# Fitting a nanobody to a plasmid stabilization protein

A protein surface that mixes greasy and charged side chains poses an awkward chemical problem. A binder can gain by covering the nonpolar patches, but any polar group it buries along the way loses its water and needs a new partner. The largely helical site considered here was such a surface. It belongs to a plasmid stabilization system protein from an unclassified Flavobacterium, and the sequence used may be only one domain of that protein.

Target sequence: MVPKEIVWSTLSEIQFKTILEFYYYRNGNANYSMKFLSEVEDLLETLSKTPFIGRLTSNKFTRVIPVKKYLIFYEIRENTIEIVAFWDNRQDSEKRKVR

Starting nanobody: QVQLVESGGGPVEAGGSLRLSCAASGRTSRIKLMAWFRQAPGKEREFLSVLIVRVSVTSIADSVKGRFTMSRDPAKITVYLQMNGLKPEDTAVYYCAASRRYDSDGNPNPDDYDDWGQGTQVTVSS

Predicted starting complex, target first:
Amino acid sequence: MVPKEIVWSTLSEIQFKTILEFYYYRNGNANYSMKFLSEVEDLLETLSKTPFIGRLTSNKFTRVIPVKKYLIFYEIRENTIEIVAFWDNRQDSEKRKVR
Amino acid sequence: QVQLVESGGGPVEAGGSLRLSCAASGRTSRIKLMAWFRQAPGKEREFLSVLIVRVSVTSIADSVKGRFTMSRDPAKITVYLQMNGLKPEDTAVYYCAASRRYDSDGNPNPDDYDDWGQGTQVTVSS
Repeated sequence: MVPKEIVWSTLSEIQFKTILEFYYYRNGNANYSMKFLSEVEDLLETLSKTPFIGRLTSNKFTRVIPVKKYLIFYEIRENTIEIVAFWDNRQDSEKRKVR
Repeated sequence: QVQLVESGGGPVEAGGSLRLSCAASGRTSRIKLMAWFRQAPGKEREFLSVLIVRVSVTSIADSVKGRFTMSRDPAKITVYLQMNGLKPEDTAVYYCAASRRYDSDGNPNPDDYDDWGQGTQVTVSS
């Protein structure tokens, strides 16, 4: 299978940047932000090659996959995977359905 | 291959300000981090700041926090170092550096950077 290109929506870019800035603010440096970025990139590389690994949500076209305490919501297009949301996975009973 | 070109250095009086620029060209799509270092005569290269290109989040070394600020051009891989309240001890060659990998330790070591500019001289007179 040809790997799909990862593209980020404006919303998901803002959400991801906010998370990285929170860790920067909390820790006073970019160290954890760099580590988290590395983990997300490894996951997205896997996703580019195996797009269907995330759990299909109730709308039947958006999928979800966890990273740390966050959820990545994405949609599979013809040649791309679009990251559509990136947010905190706290106190949601539905998170137990990840793949 | 990435080429980095610093500019904006020169002589400045104590208390003055300078804005350094670093333009990246070549295969820039793989750049993950951009950083500023400096090297005073007889000293090791000192980390000043790093920017995560993806999201423009920065870290600033404690020694210059409050005086120096790193930023980037939103349209291209060009980074800046705004230096305020300059002191004679800020006299050094200032280097721009780029890395294609994230460093989980957070205080980037010069050895972790793949590409370096030739440097720009900053000389602060008293």

All structures and outcomes below were computed from predicted models of the interface, and none was measured. Residues are numbered sequentially along each chain, without an antibody numbering scheme. Every change was made in the binder, and each round was compared with the baseline, the best design up to that point. The first baseline was the 126-residue starting nanobody, which could not be placed on the target with confidence.

## Round 1: L33W/V57N/G106H

The combination L33W/V57N/G106H ranked worse than the starting design. It put a bulky indole in CDR1, a polar amide in place of a small hydrophobic group in CDR2, and an imidazole where CDR3 had a flexible glycine. Neither version had a reliable placement on the target, so no contacts could explain the result, and none of the changes could be blamed individually. The baseline stayed as it was.

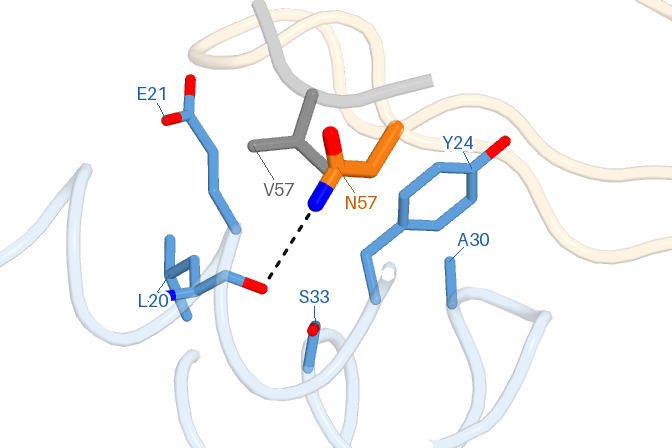
The binder's V57N change is shown near target L20, E21, Y24, A30 and S33, with the old side chain in gray, the new one in orange and target residues in blue. Here and below, any dashes link polar atoms that lie close in one sampled model; the text goes by what most predictions agree on, which may be fewer bonds.

## Round 2: I52D/R54H/D105Y

I52D/R54H/D105Y underperformed the baseline in silico. In CDR2, a hydrophobic side chain became an acid and an arginine became a shorter, mostly neutral histidine, while CDR3 traded an acid for an aromatic ring. The binding mode remained uncertain, leaving no structural account of the decline, and the changes were dropped.

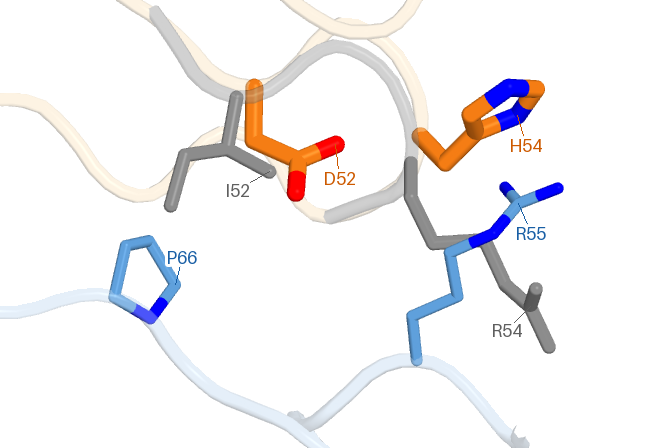
Binder changes I52D and R54H are shown with target R55 and P66, with the old binder superimposed on the new pose.

## Round 3: V55Y

On its own, V55Y gave a poorer predicted binder. Tyrosine offered CDR2 more surface than valine, along with a hydroxyl, but also demanded more room. The model still could not settle how the proteins met, so whether size was the problem remained open. Valine was retained.

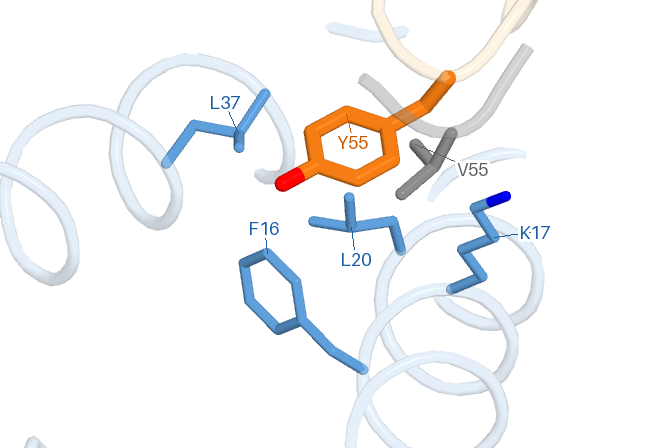
The binder's V55Y change is shown beside target F16, K17, L20 and L37.

## Round 4: R54L/Y102W/S104N

With R54L/Y102W/S104N, the design ranked worse. The set removed a positive charge from CDR2 and enlarged both an aromatic and a small polar side chain in CDR3. There was no trustworthy complex to inspect before or after, and the result spoke only to the combination. The starting sequence remained the baseline.

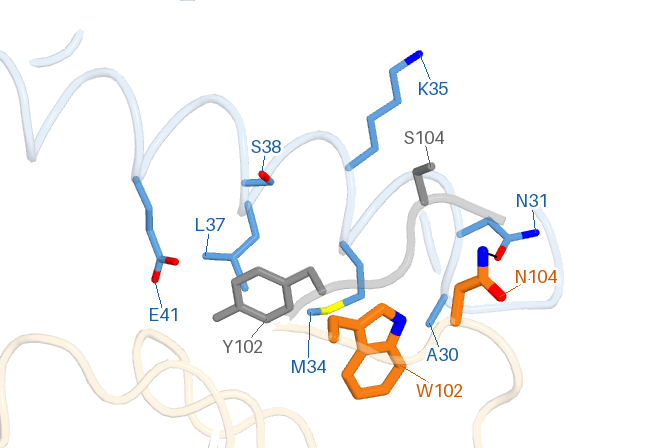
Binder changes Y102W and S104N are shown with target A30, N31, M34, K35, L37, S38 and E41.

## Round 5: V57L

V57L outperformed the starting design in silico. The nanobody now had a confident pose, in which its new CDR2 leucine lay against target L20, E21 and Y24. Leucine reaches farther than valine, and a reasonable inference is that it could cover the nonpolar surface of the target's leucine and tyrosine, along with the hydrocarbon stem of the glutamate. The earlier valine had no dependable contacts for comparison. This design became the baseline.

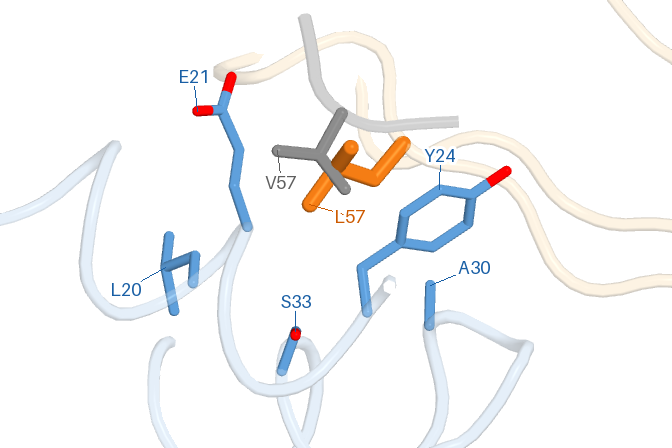
The binder's V57L change is shown among target L20, E21, Y24, A30 and S33.

## Round 6: D103S

The CDR3 change D103S was expected to help binding. The aspartate had only grazed target M34, whereas the serine rested against it. Elsewhere, binder S59 gained a hydrogen bond to the backbone of target A30, and binder Y102 lost one to target E41.

A carboxylate is costly to strip of water, and methionine offers it nothing in return, so a small neutral residue probably sat more comfortably here. The rearranged hydrogen bonds may also have contributed. D103S was carried forward with V57L.

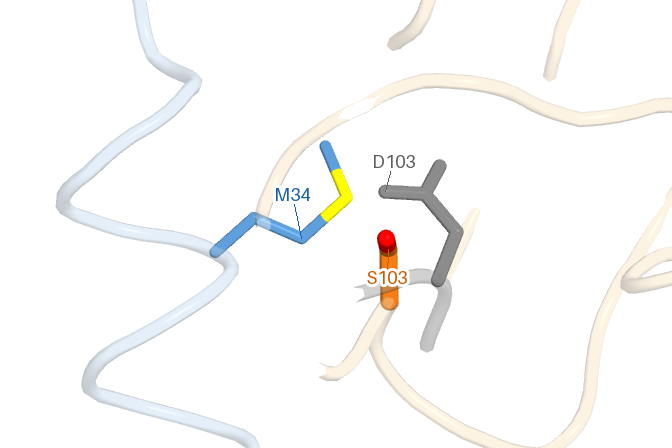
The binder's D103S change is shown next to target M34.

## Round 7: S59A

Removing a CDR2 hydroxyl through S59A made the design rank worse. The serine had hydrogen-bonded to target N31 and to the backbone of target A30. Alanine made only packing contacts, with target Y24 and A30. Other parts of the interface loosened too: binder I52 left target S33, binder R54 left target F16, and binder Y102 left target M34. This suggested that the serine's hydrogen bonds helped position the wider binding surface, and it was kept.

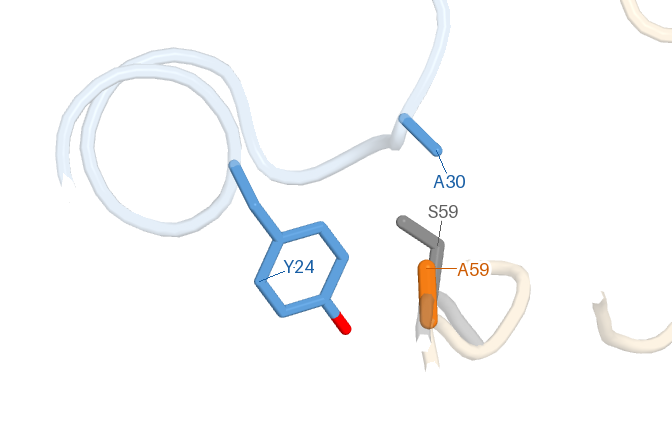
The binder's S59A change is shown with target Y24 and A30, with the old binder overlaid on the new pose.

## Round 8: R54Y/S59H/G106W

R54Y/S59H/G106W produced a poorer predicted binder than the baseline. Binder R54 had lain against target W8 and F16 and formed a salt bridge with target E13; the tyrosine instead met target F16, K17, L20 and L37. Histidine at binder position 59 lost the serine's hydrogen bonds and found no lasting partner. In CDR3, the glycine had brushed target N31 and K35, while the tryptophan leaned on target N29.

Binder V50, I52 and L57 also lost contact with target M34, S33 and L20, respectively. The larger rings may have displaced existing packing, and the loss at position 59 echoed round 7, but the individual effects could not be separated. None of the changes was kept.

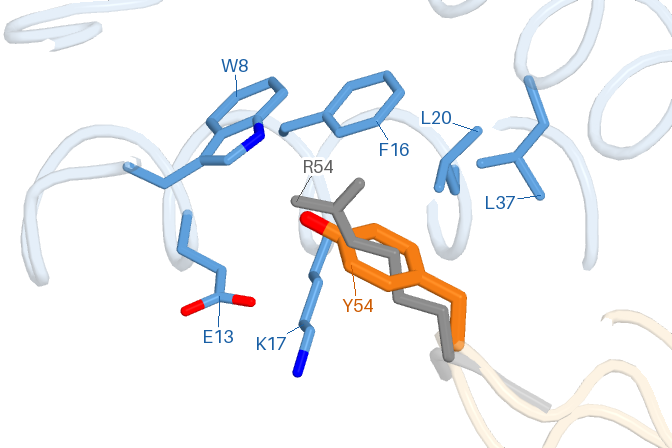
The binder's R54Y change is shown with target W8, E13, F16, K17, L20 and L37.

## Round 9: Y102H

The design carrying Y102H ranked far worse. The CDR3 tyrosine had stretched across target M34, L37, S38 and E41, and with histidine in its place the complex could no longer be modelled confidently. Histidine is smaller and more polar, and probably could not cover the same stretch of helix. Tyrosine stayed. Tryptophan had appeared here only alongside other changes in round 4, so the value of a larger ring was unresolved.

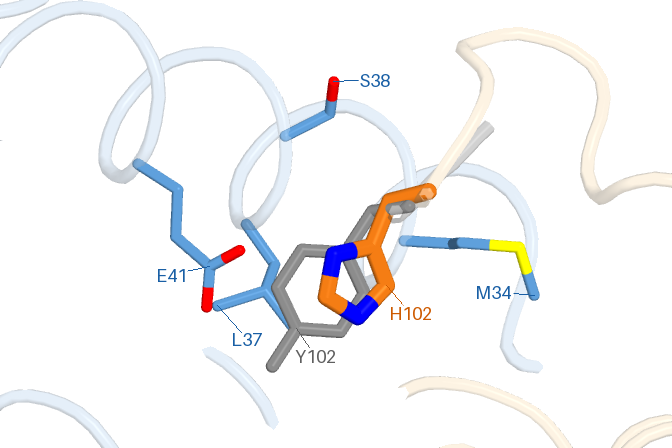
The binder's Y102H change is shown against target M34, L37, S38 and E41.

## Round 10: R54L/L57I/R100T

Together, R54L/L57I/R100T gave a better predicted binder. Leucine at binder position 54 gave up the arginine's salt bridge with target E13 and its contact with target W8, but stayed on target F16 and added K17. At binder position 57, isoleucine covered target Y24 and A30, where leucine had covered L20, E21 and Y24. Neither arginine nor threonine at CDR3 position 100 engaged the target consistently.

Nearby, binder V55 picked up target E21, and the backbone of binder T58 formed a hydrogen bond with the backbone of target A30. CDR2 seemed to have settled into a closer fit, although no single change could take the credit. R54L had also been part of the lower-ranked set in round 4, so its worth in isolation was unknown. The whole set entered the baseline.

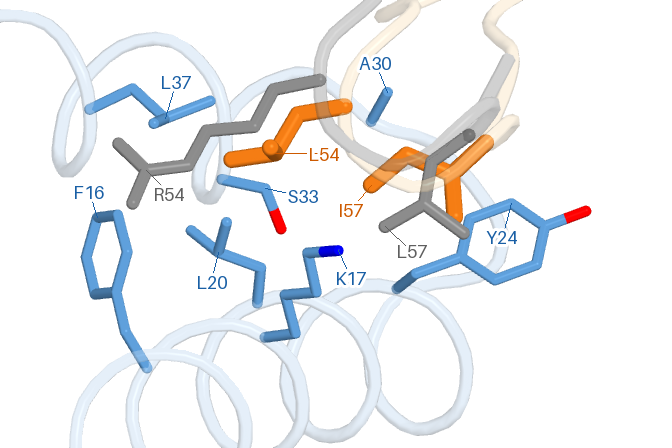
Binder changes L57I and R54L are shown with target F16, K17, L20, Y24, A30, S33 and L37.

## Round 11: I52G

I52G underperformed the new baseline in silico by a wide margin. The isoleucine had nestled among target A30, S33, M34 and L37, and the glycine variant had no dependable pose. Deleting that side chain presumably left a gap at the center of the interface, and glycine may also have made CDR2 floppier. The isoleucine was retained.

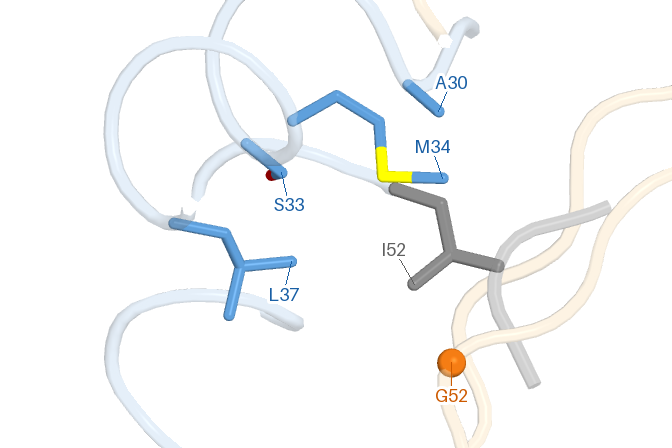
The binder's I52G change is shown with target A30, S33, M34 and L37.

## Round 12: T58P

T58P was expected to hurt binding severely. The threonine's main-chain hydrogen bond with target A30 disappeared, and the proline packed against target Y24 instead. Contact with target E21 passed from binder V55 to binder I57. Proline has no backbone NH and restricts the shape of the chain, either of which could have prevented the pairing with the target's backbone. The baseline was unchanged.

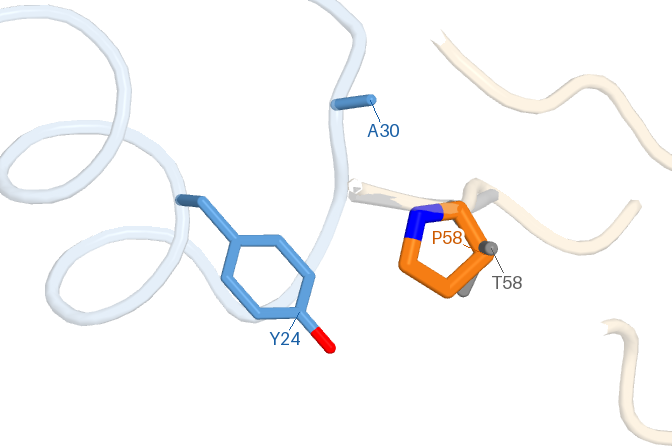
The binder's T58P change is shown near target Y24 and A30.

## Round 13: T58M

A methionine at the same position, T58M, also ranked worse. The bond to target A30 was again lost, this time replaced by a backbone hydrogen bond to target Y24. Binder I57 gained target L20 and E21, and binder S59 gained target N29, but binder I52 came away from target A30 and S33, and binder V55 from target E21.

Methionine retains its backbone NH, so a missing donor could not explain both results at this position. Threonine's branched side chain favors an extended backbone and may have held the segment in register with target A30. It stayed in the baseline.

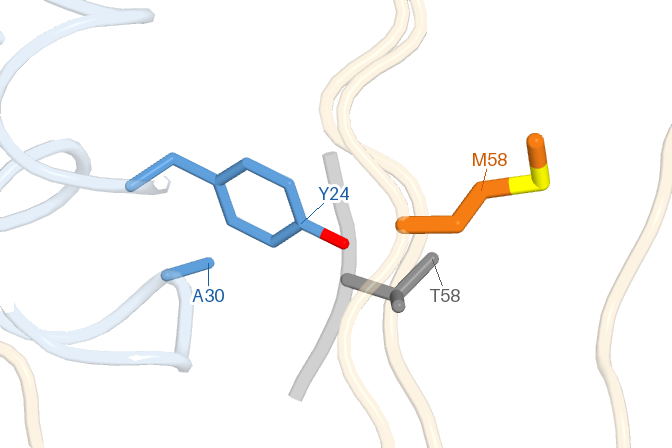
The binder's T58M change is shown near target Y24 and A30.

## Round 14: T58P/T100S/S104G

The set T58P/T100S/S104G made a much poorer predicted binder. Proline again exchanged the backbone bond with target A30 for packing on target Y24, and binder I57 again reached target E21. The CDR3 changes altered little: binder position 100 still had no steady partner, and glycine at 104 skimmed target K35 and S38 as serine had. Since T58P alone had caused a large decline, it was the likeliest cause here. The set was discarded.

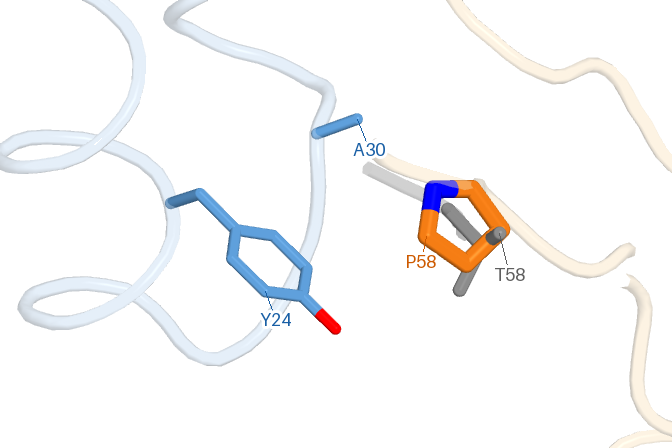
The T58P change from this set is shown with target Y24 and A30.

## Round 15: S103T

The conservative change S103T underperformed in silico. Serine had packed against target M34, while threonine made only glancing contact with target M34, K35 and S38. The added methyl group may have kept CDR3 from approaching as closely. Serine had now ranked above both aspartate and threonine, consistent with a position that has little spare room, and it was kept.

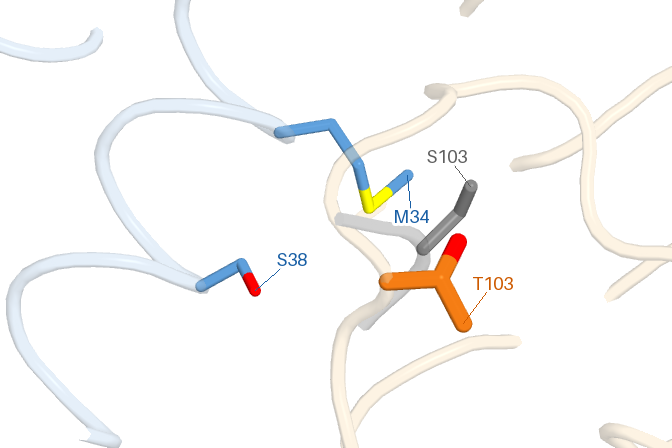
The binder's S103T change is shown beside target M34 and S38.

## Round 16: I52E

With I52E, the ranking was far worse. Glutamate still touched target M34 and L37 but lost the isoleucine's contacts with target A30 and S33. Binder S59 lost its hydrogen bond to the backbone of target A30, and binder Y102 came off target M34, while binder T58 gained a hydrogen bond to target Y24.

The carboxylate was probably a poor match for this largely nonpolar patch. Along with the glycine result, this suggested that the position needed both bulk and hydrophobicity, and the change was not kept.

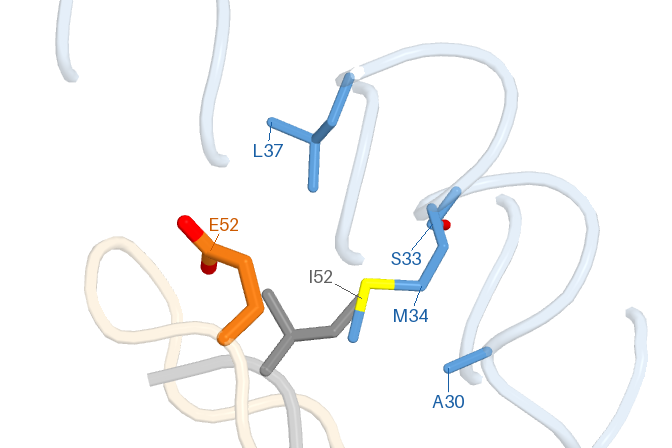
The binder's I52E change is shown with target A30, S33, M34 and L37.

## What the predictions favor at this site

The best design overall was the one from round 10, which differed from the start by R54L/V57I/R100T/D103S. It ranked far better than the starting nanobody, and its predicted interface was confident.

Final nanobody: QVQLVESGGGPVEAGGSLRLSCAASGRTSRIKLMAWFRQAPGKEREFLSVLIVLVSITSIADSVKGRFTMSRDPAKITVYLQMNGLKPEDTAVYYCAASTRYSSDGNPNPDDYDDWGQGTQVTVSS

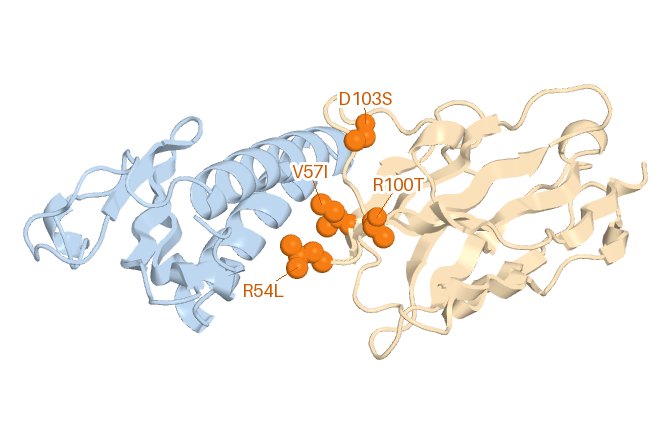
The whole final complex is shown with the target in pale blue, the binder in pale orange and the side chains that differ from the start as orange spheres.

The predictions favored a hydrophobic core around target M34 and L37. Binder I52 and Y102 carried it, with L33, V50 and S103 also resting on the target's methionine. The preferred side chains were a branched hydrocarbon at binder position 52, a tyrosine ring at 102 and a small neutral group at 103.

Beside that core, aliphatic CDR2 residues covered the neighboring helix: binder L54 on target F16 and K17, binder V55 on target K17, L20 and E21, and binder I57 on target Y24 and A30. Leucine at 57 had improved on valine by itself, whereas L54 and I57 were supported only as part of a set.

Specific polar contacts appeared to align the packing. The models favored threonine at binder position 58, paired backbone to backbone with target A30, and serine at 59, bonded to target N31 and the A30 backbone. Binder K32 formed a salt bridge with target E41, though its importance was never tested.

The choices to avoid, on these predictions, were glycine or an acid at binder position 52, histidine at 102, aspartate or threonine at 103, and replacements at 58 or 59 that gave up the hydrogen bonds to target A30, even when they made new contacts elsewhere.